The target is the peptidoglycan-binding protein LysM from Alphaproteobacteria.

Target sequence: MVVTLDIQQPQPYDLVTETIQIAGMAAAFEGTMTVRLSDGHDEFATHIQVGATGLKQFQGAVTVPPETAFTLSRVFLTLADDTGNENGPKVTIPILYGPLILPGYSGWQPYTVQPGDTLIGVAQRMYGTPDYGPIFAANQDILDNANEIYSGQVLRIPRNDI

Starting nanobody, numbered sequentially: QVQLVESGGGLVQAGGSLRLSCAASGRTSGIVQLGWFRQAPGKERDIVAAIITSDGSTYYADSVKGRFTISRDNAKNTVYLQMNSLKPEDTAVYYCNAERGISGTNGSLFSWGQGTQVTVSS

Here is the predicted structure of the unmutated complex.
Amino acid sequence: MVVTLDIQQPQPYDLVTETIQIAGMAAAFEGTMTVRLSDGHDEFATHIQVGATGLKQFQGAVTVPPETAFTLSRVFLTLADDTGNENGPKVTIPILYGPLILPGYSGWQPYTVQPGDTLIGVAQRMYGTPDYGPIFAANQDILDNANEIYSGQVLRIPRNDI
Amino acid sequence: QVQLVESGGGLVQAGGSLRLSCAASGRTSGIVQLGWFRQAPGKERDIVAAIITSDGSTYYADSVKGRFTISRDNAKNTVYLQMNSLKPEDTAVYYCNAERGISGTNGSLFSWGQGTQVTVSS
């Protein structure tokens, strides 16, 4: 298989902090890549330096500046091997921007839904408040509405204390 | 944050003219560049024209040079695109865009309007 540009980290719908670790594979790369982060109305764009970590493997990081004013927590990350040619390889994935989901976001823990659970009950247990908003936002890839959770589902519970 | 609201789009026959307006509000003093982009169906969003706020320098895509003029009214925080000699290939949603630089980095922040449709019939 020939892979021109592929993102391995983050994966689609990963919950990220303001510093986003980026890793993947490219058939060739020049050490600089373009990163764009957009919620459709507000966008941050920059260049990052990436280093080789193995055969055709690379890694780098991007820090989202605090001035970035996303209003939607699902943010599209576009990575491009930009050499001044607009036809160069690029890939776009959705990610979940943790700082917008939970103030002070530092990570998440898994929770397996138990029989009889509601998001309100899980929020009360995990946060001491019925405010399930952060949990719903952190699981946008599997939850269509807050009233429909099912035993056995694994939820990401955002935390600001880890 | 900068909010941008476009107006002035519509349906026009080839050879005609339209004037687009974009009103900026919010943190407008930090804007270093204002511009117009367009997106035709099935295509990516492309730059049309831009103006640098510090000195008024302008940029135009080759496809619009001589036909389109970008201008700015600093007193009203408004940027305009005068579009003359319109062609069917100018049909697109036109977006206003504001760029703010970030001190200490090579990155930029962009704010986008919701867009205004321009349709040029033959």

All structures and binding effects here are computed estimates that have not been tested by experiment.

In the first round, I102L appeared to leave the modelled binder better at binding the target. In the binder's CDR3 loop, isoleucine had rested against target F44 and P65. Leucine kept those contacts and also reached target E67, perhaps because it branches farther from the backbone. Binder N106 also gained a backbone hydrogen bond to target T46. This design became the incumbent.

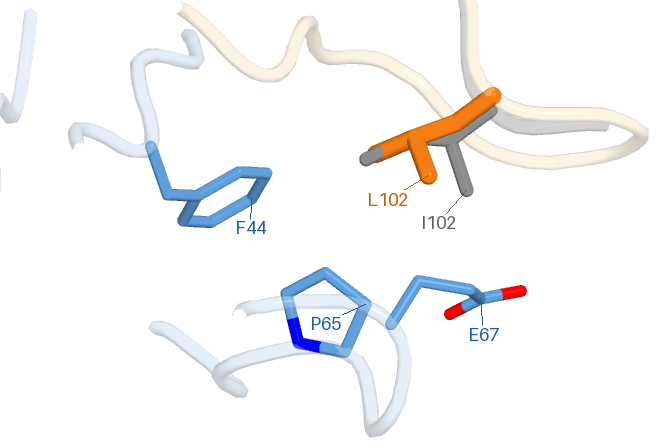
I102L beside target F44, P65 and E67, with the old side chain gray, the new one orange and target residues blue. Dashes in these pictures mark polar contacts in a single prediction; the description keeps to bonds found in a majority of the models.

Given L34Y+N106E, the model expected greatly diminished binding. Binder L34, in CDR1, had no lasting target contact, while N106, in CDR3, had hydrogen-bonded with target T46 and H47. The variant could not be placed reliably on the target, so neither change could be singled out, and the pair was dropped.

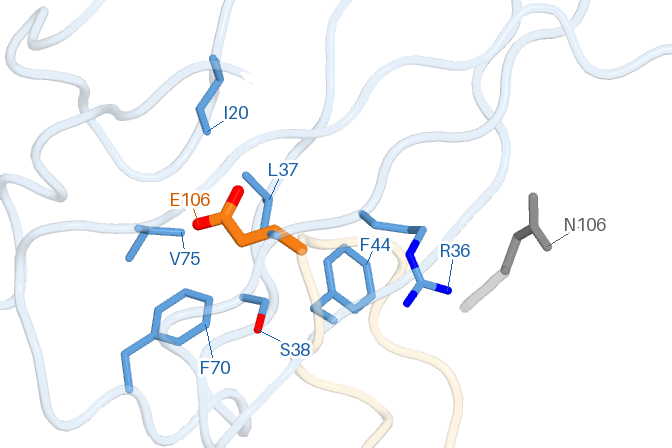
N106E laid onto the earlier pose, with target residues including R36, S38 and F44.

The binder was next altered by L34Y+S108K, and its predicted grip tightened. Tyrosine, like leucine, stayed clear of the target. Lysine kept the backbone hydrogen bond from position 108 to target A45, though its positive charge may have suited this acidic surface. Binder R100 gained a hydrogen bond to the backbone of target E67, while binder F110 lost contact with target A45. Both changes joined the incumbent, their separate contributions unknown.

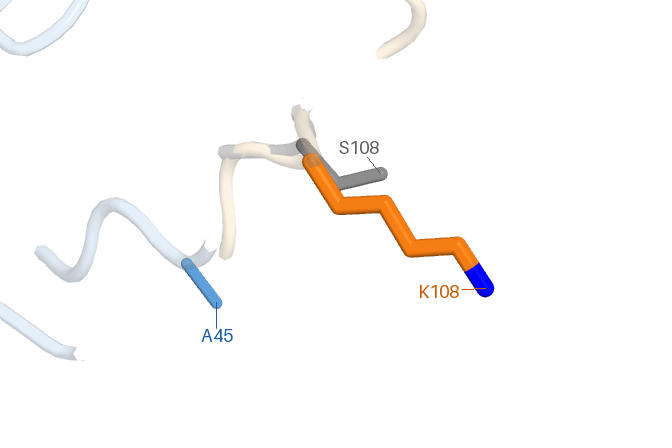
S108K next to target A45.

With L102E+S111T, the binder was predicted to hold the target far more loosely than the incumbent did. L102 had nestled against target F44 and E67, and S111, also in CDR3, had hydrogen-bonded to target D42. No dependable pose emerged. A negative charge near target E67 was a plausible liability, but threonine's extra methyl could also have interfered.

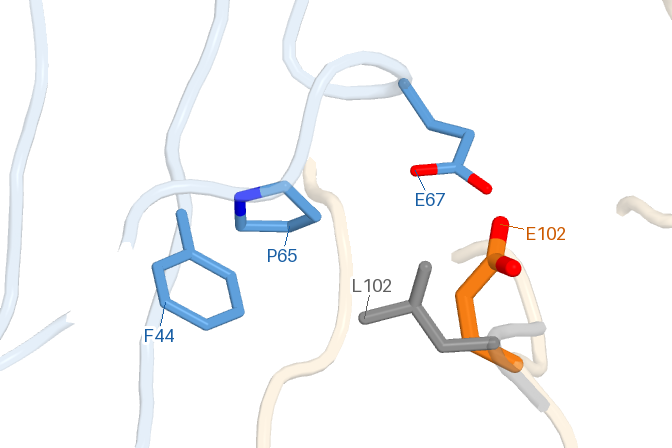
L102E overlaid on the earlier pose, near target F44, P65 and E67.

L102K+G107S appeared to make the binder much worse at binding in the model, which left its position uncertain. Lysine put a charge where leucine had covered target F44. Serine replaced a CDR3 glycine that only grazed target F44, A45 and T46, but whose flexibility may have helped the loop turn. Either could have been responsible.

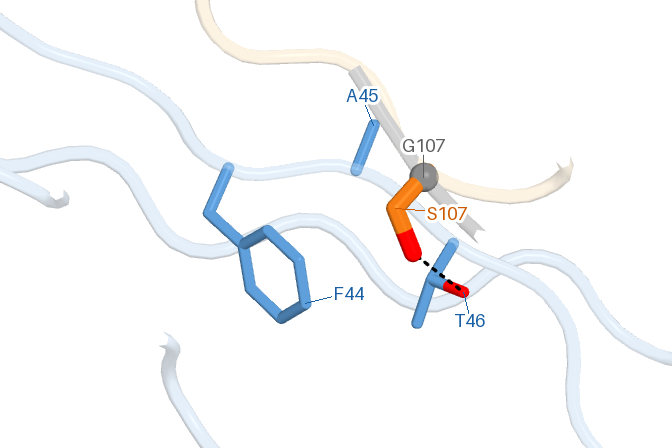
G107S near target F44, A45 and T46.

For F110L+S111N, the expectation was diminished binding. Leucine preserved phenylalanine's backbone hydrogen bond and side-chain contact with target E43, and asparagine still hydrogen-bonded to target D42. These local contacts did not explain the decline, although binder R100 lost its bond to the backbone of target E67. The incumbent stayed.

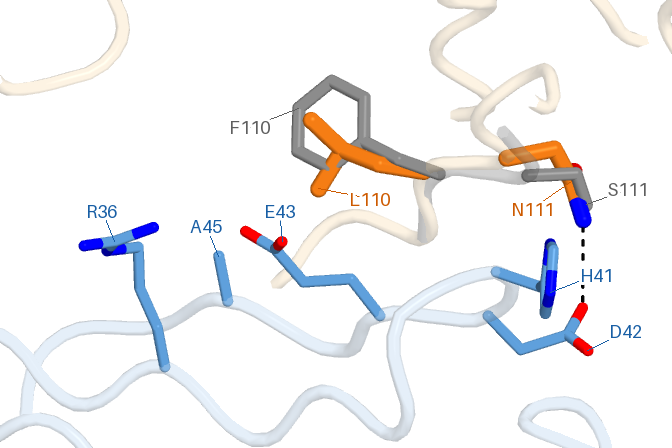
F110L+S111N with target R36, H41, D42, E43 and A45.

V32I+N106E tightened the predicted grip. Neither valine nor isoleucine at CDR1 position 32 made steady target contact. Glutamate gave up asparagine's backbone hydrogen bond to target T46 and merely brushed target F44, T46 and H47, while binder Q1 stopped resting against target A69. The contacts offered no explanation for the gain. Both changes were kept, so the incumbent now held Y34 and E106, the pair that had fared badly earlier. Their effect evidently depended on the surrounding sequence.

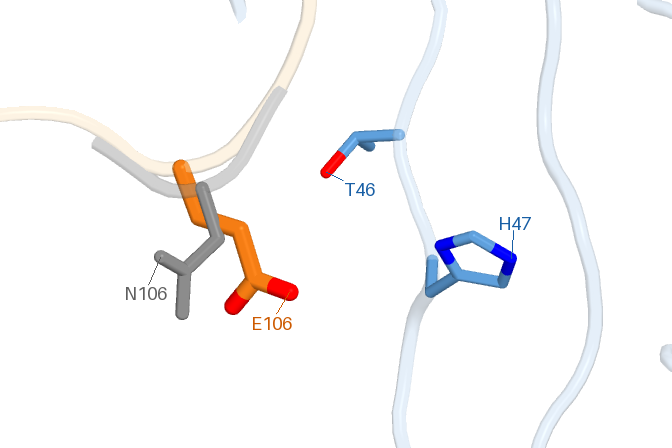
N106E beside target T46 and H47.

The L109R variant was predicted to bind far more loosely. This CDR3 leucine had fitted against target F44, E67 and T68, and with arginine the model found no convincing arrangement. Despite the nearby acidic residues, a long, charged side chain was probably a poor substitute for compact hydrophobic packing.

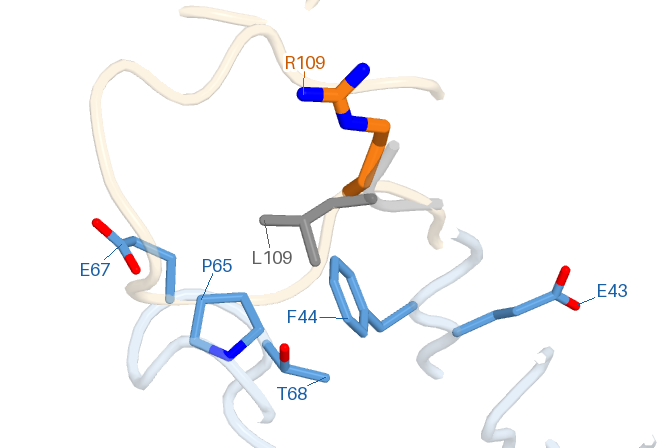
L109R laid onto the earlier pose, among target E43, F44, P65, E67 and T68.

In the model, S111D seemed to leave the binder much worse at binding. Serine's hydroxyl had hydrogen-bonded to target D42, whereas the aspartate variant had no trustworthy pose. Aspartate normally cannot donate that bond, and the neighboring negative charges would likely repel each other.

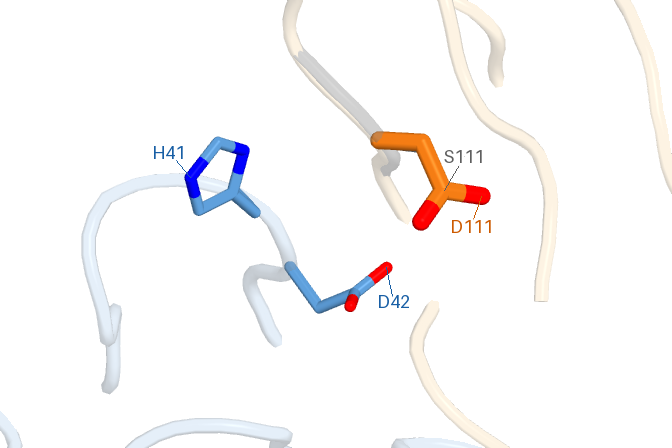
S111D overlaid on the earlier pose, beside target H41 and D42.

Given L109F+S111R, the model expected sharply diminished binding. Phenylalanine kept leucine's contacts with target F44 and T68, left E67, and spread onto D42, E43 and A69. Arginine replaced serine's hydrogen bond with a salt bridge to target D42, leaned against H41 and hydrogen-bonded to T71. Binder S103 gained a hydrogen bond to target E67, but binder R100 lost its bond to that residue's backbone. The added bulk may have shifted the loop, and the new contacts did not compensate.

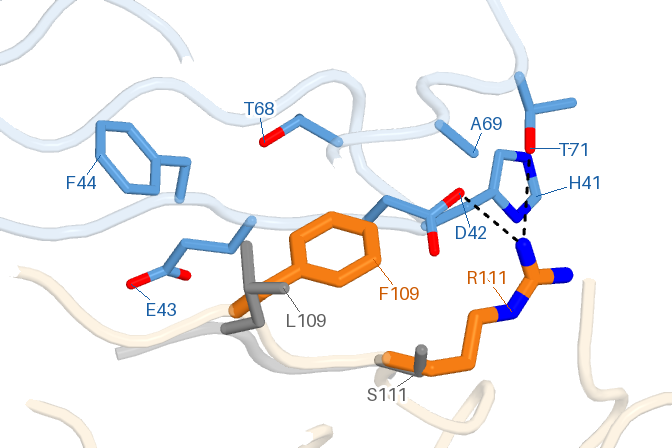
L109F+S111R among target H41, D42, E43, F44, T68, A69 and T71.

The binder was then altered by G107S+K108V, which greatly loosened its predicted grip. Glycine had skimmed target F44, A45 and T46, and lysine's backbone had paired with target A45. The variant's placement was unresolved. Both rounds containing G107S went badly, casting suspicion on the serine, but it was never tried alone, and losing lysine's charge might also have mattered.

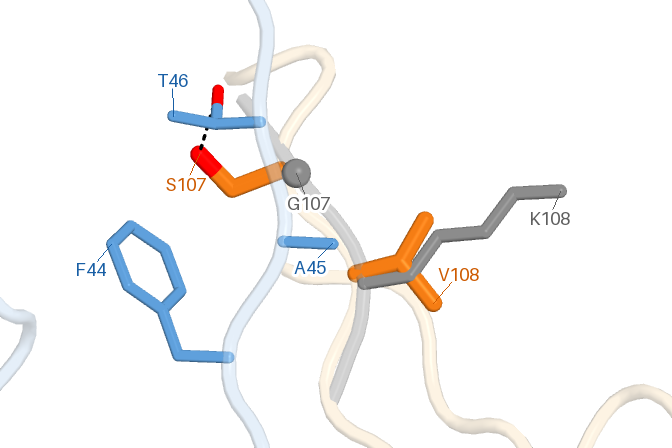
G107S+K108V alongside target F44, A45 and T46.

With R100Y, the binder was predicted to attach more loosely. In the incumbent, this CDR3 arginine formed a salt bridge with target D42 and hydrogen bonds to the backbone of E67 and T68. Tyrosine held no steady target contact, presumably because it lacked arginine's charge and array of hydrogen-bond donors.

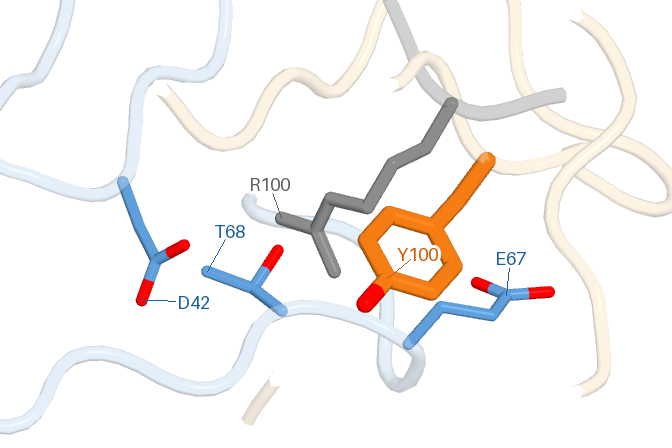
R100Y with target D42, E67 and T68.

L109Y appeared to leave the modelled binder worse at binding. Tyrosine kept leucine's contacts with target E67 and T68 but lost F44. It also lay against target D42 and E43 and hydrogen-bonded to D42 and the backbone of A69. Binder S103 gained hydrogen bonds to target E67, while binder R100 lost its bond there and F110 lost its packing against target E43. As with phenylalanine, the larger ring seemed to disturb its neighbors.

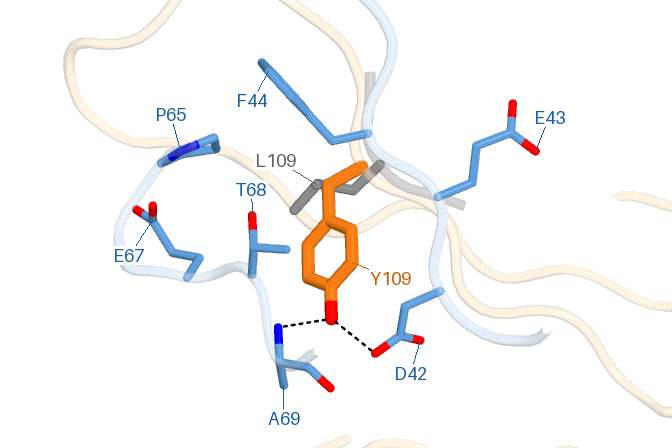
L109Y among target D42, E43, F44, P65, E67, T68 and A69.

For R100S, the model expected greatly diminished binding. Short, neutral serine retained none of arginine's links to target D42, E67 and T68. Binder F110 regained contact with target A45, apparently too little to offset the loss.

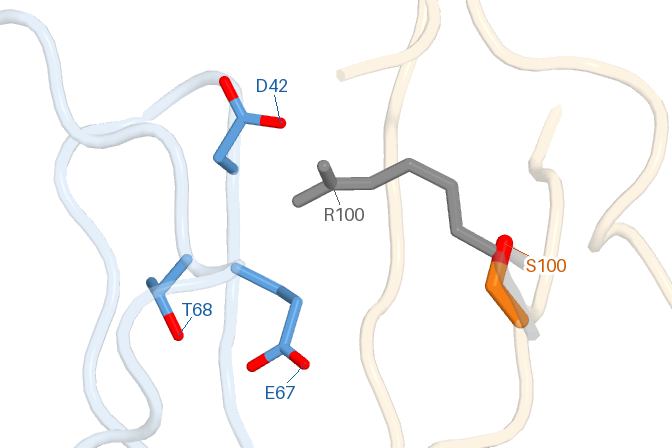
R100S near target D42, E67 and T68.

R100Q loosened the predicted grip considerably, and no reliable pose was found. Glutamine can donate hydrogen bonds, but it is shorter than arginine and cannot form the salt bridge to target D42. Together, the replacements at this position suggested that charge and reach both mattered.

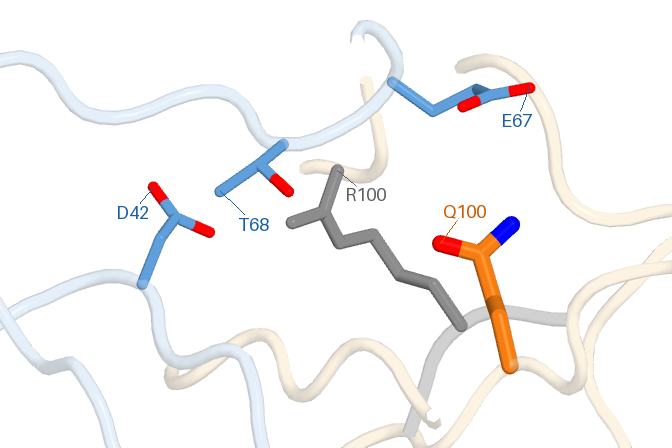
R100Q with target D42, E67 and T68.

The best design therefore carried V32I+L34Y+I102L+N106E+S108K. It was predicted to bind far better than the starting nanobody, with a confidently modelled interface.

Final sequence: QVQLVESGGGLVQAGGSLRLSCAASGRTSGIIQYGWFRQAPGKERDIVAAIITSDGSTYYADSVKGRFTISRDNAKNTVYLQMNSLKPEDTAVYYCNAERGLSGTEGKLFSWGQGTQVTVSS

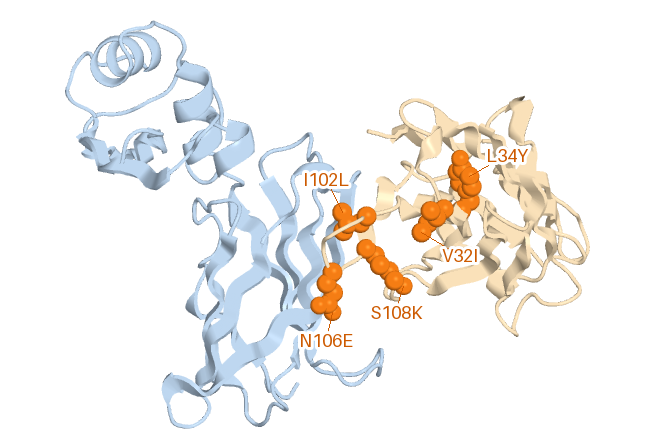
The final complex, with the target pale blue, the binder pale orange and side chains that differ from the start as orange spheres.

For this target, the predictions favor a binder that pairs with its exposed strand, using backbone hydrogen bonds from binder K108, F110 and framework W112 to target A45, E43 and H41. They favor leucines at binder positions 102 and 109 to cover the patch around target F44, P65, E67 and T68. Target D42 is best served by arginine at binder position 100, which also reaches the backbone of target E67 and T68, and by a small hydrogen-bond donor, serine, at 111.

The predictions argue against replacing binder R100, putting an acid at 111, or placing arginine or an aromatic ring at 109. More tentatively, since the evidence came from paired changes, they favor keeping binder G107 and F110 and avoiding charge at 102. Extra contacts are not expected to help if they displace those already holding the loop in place.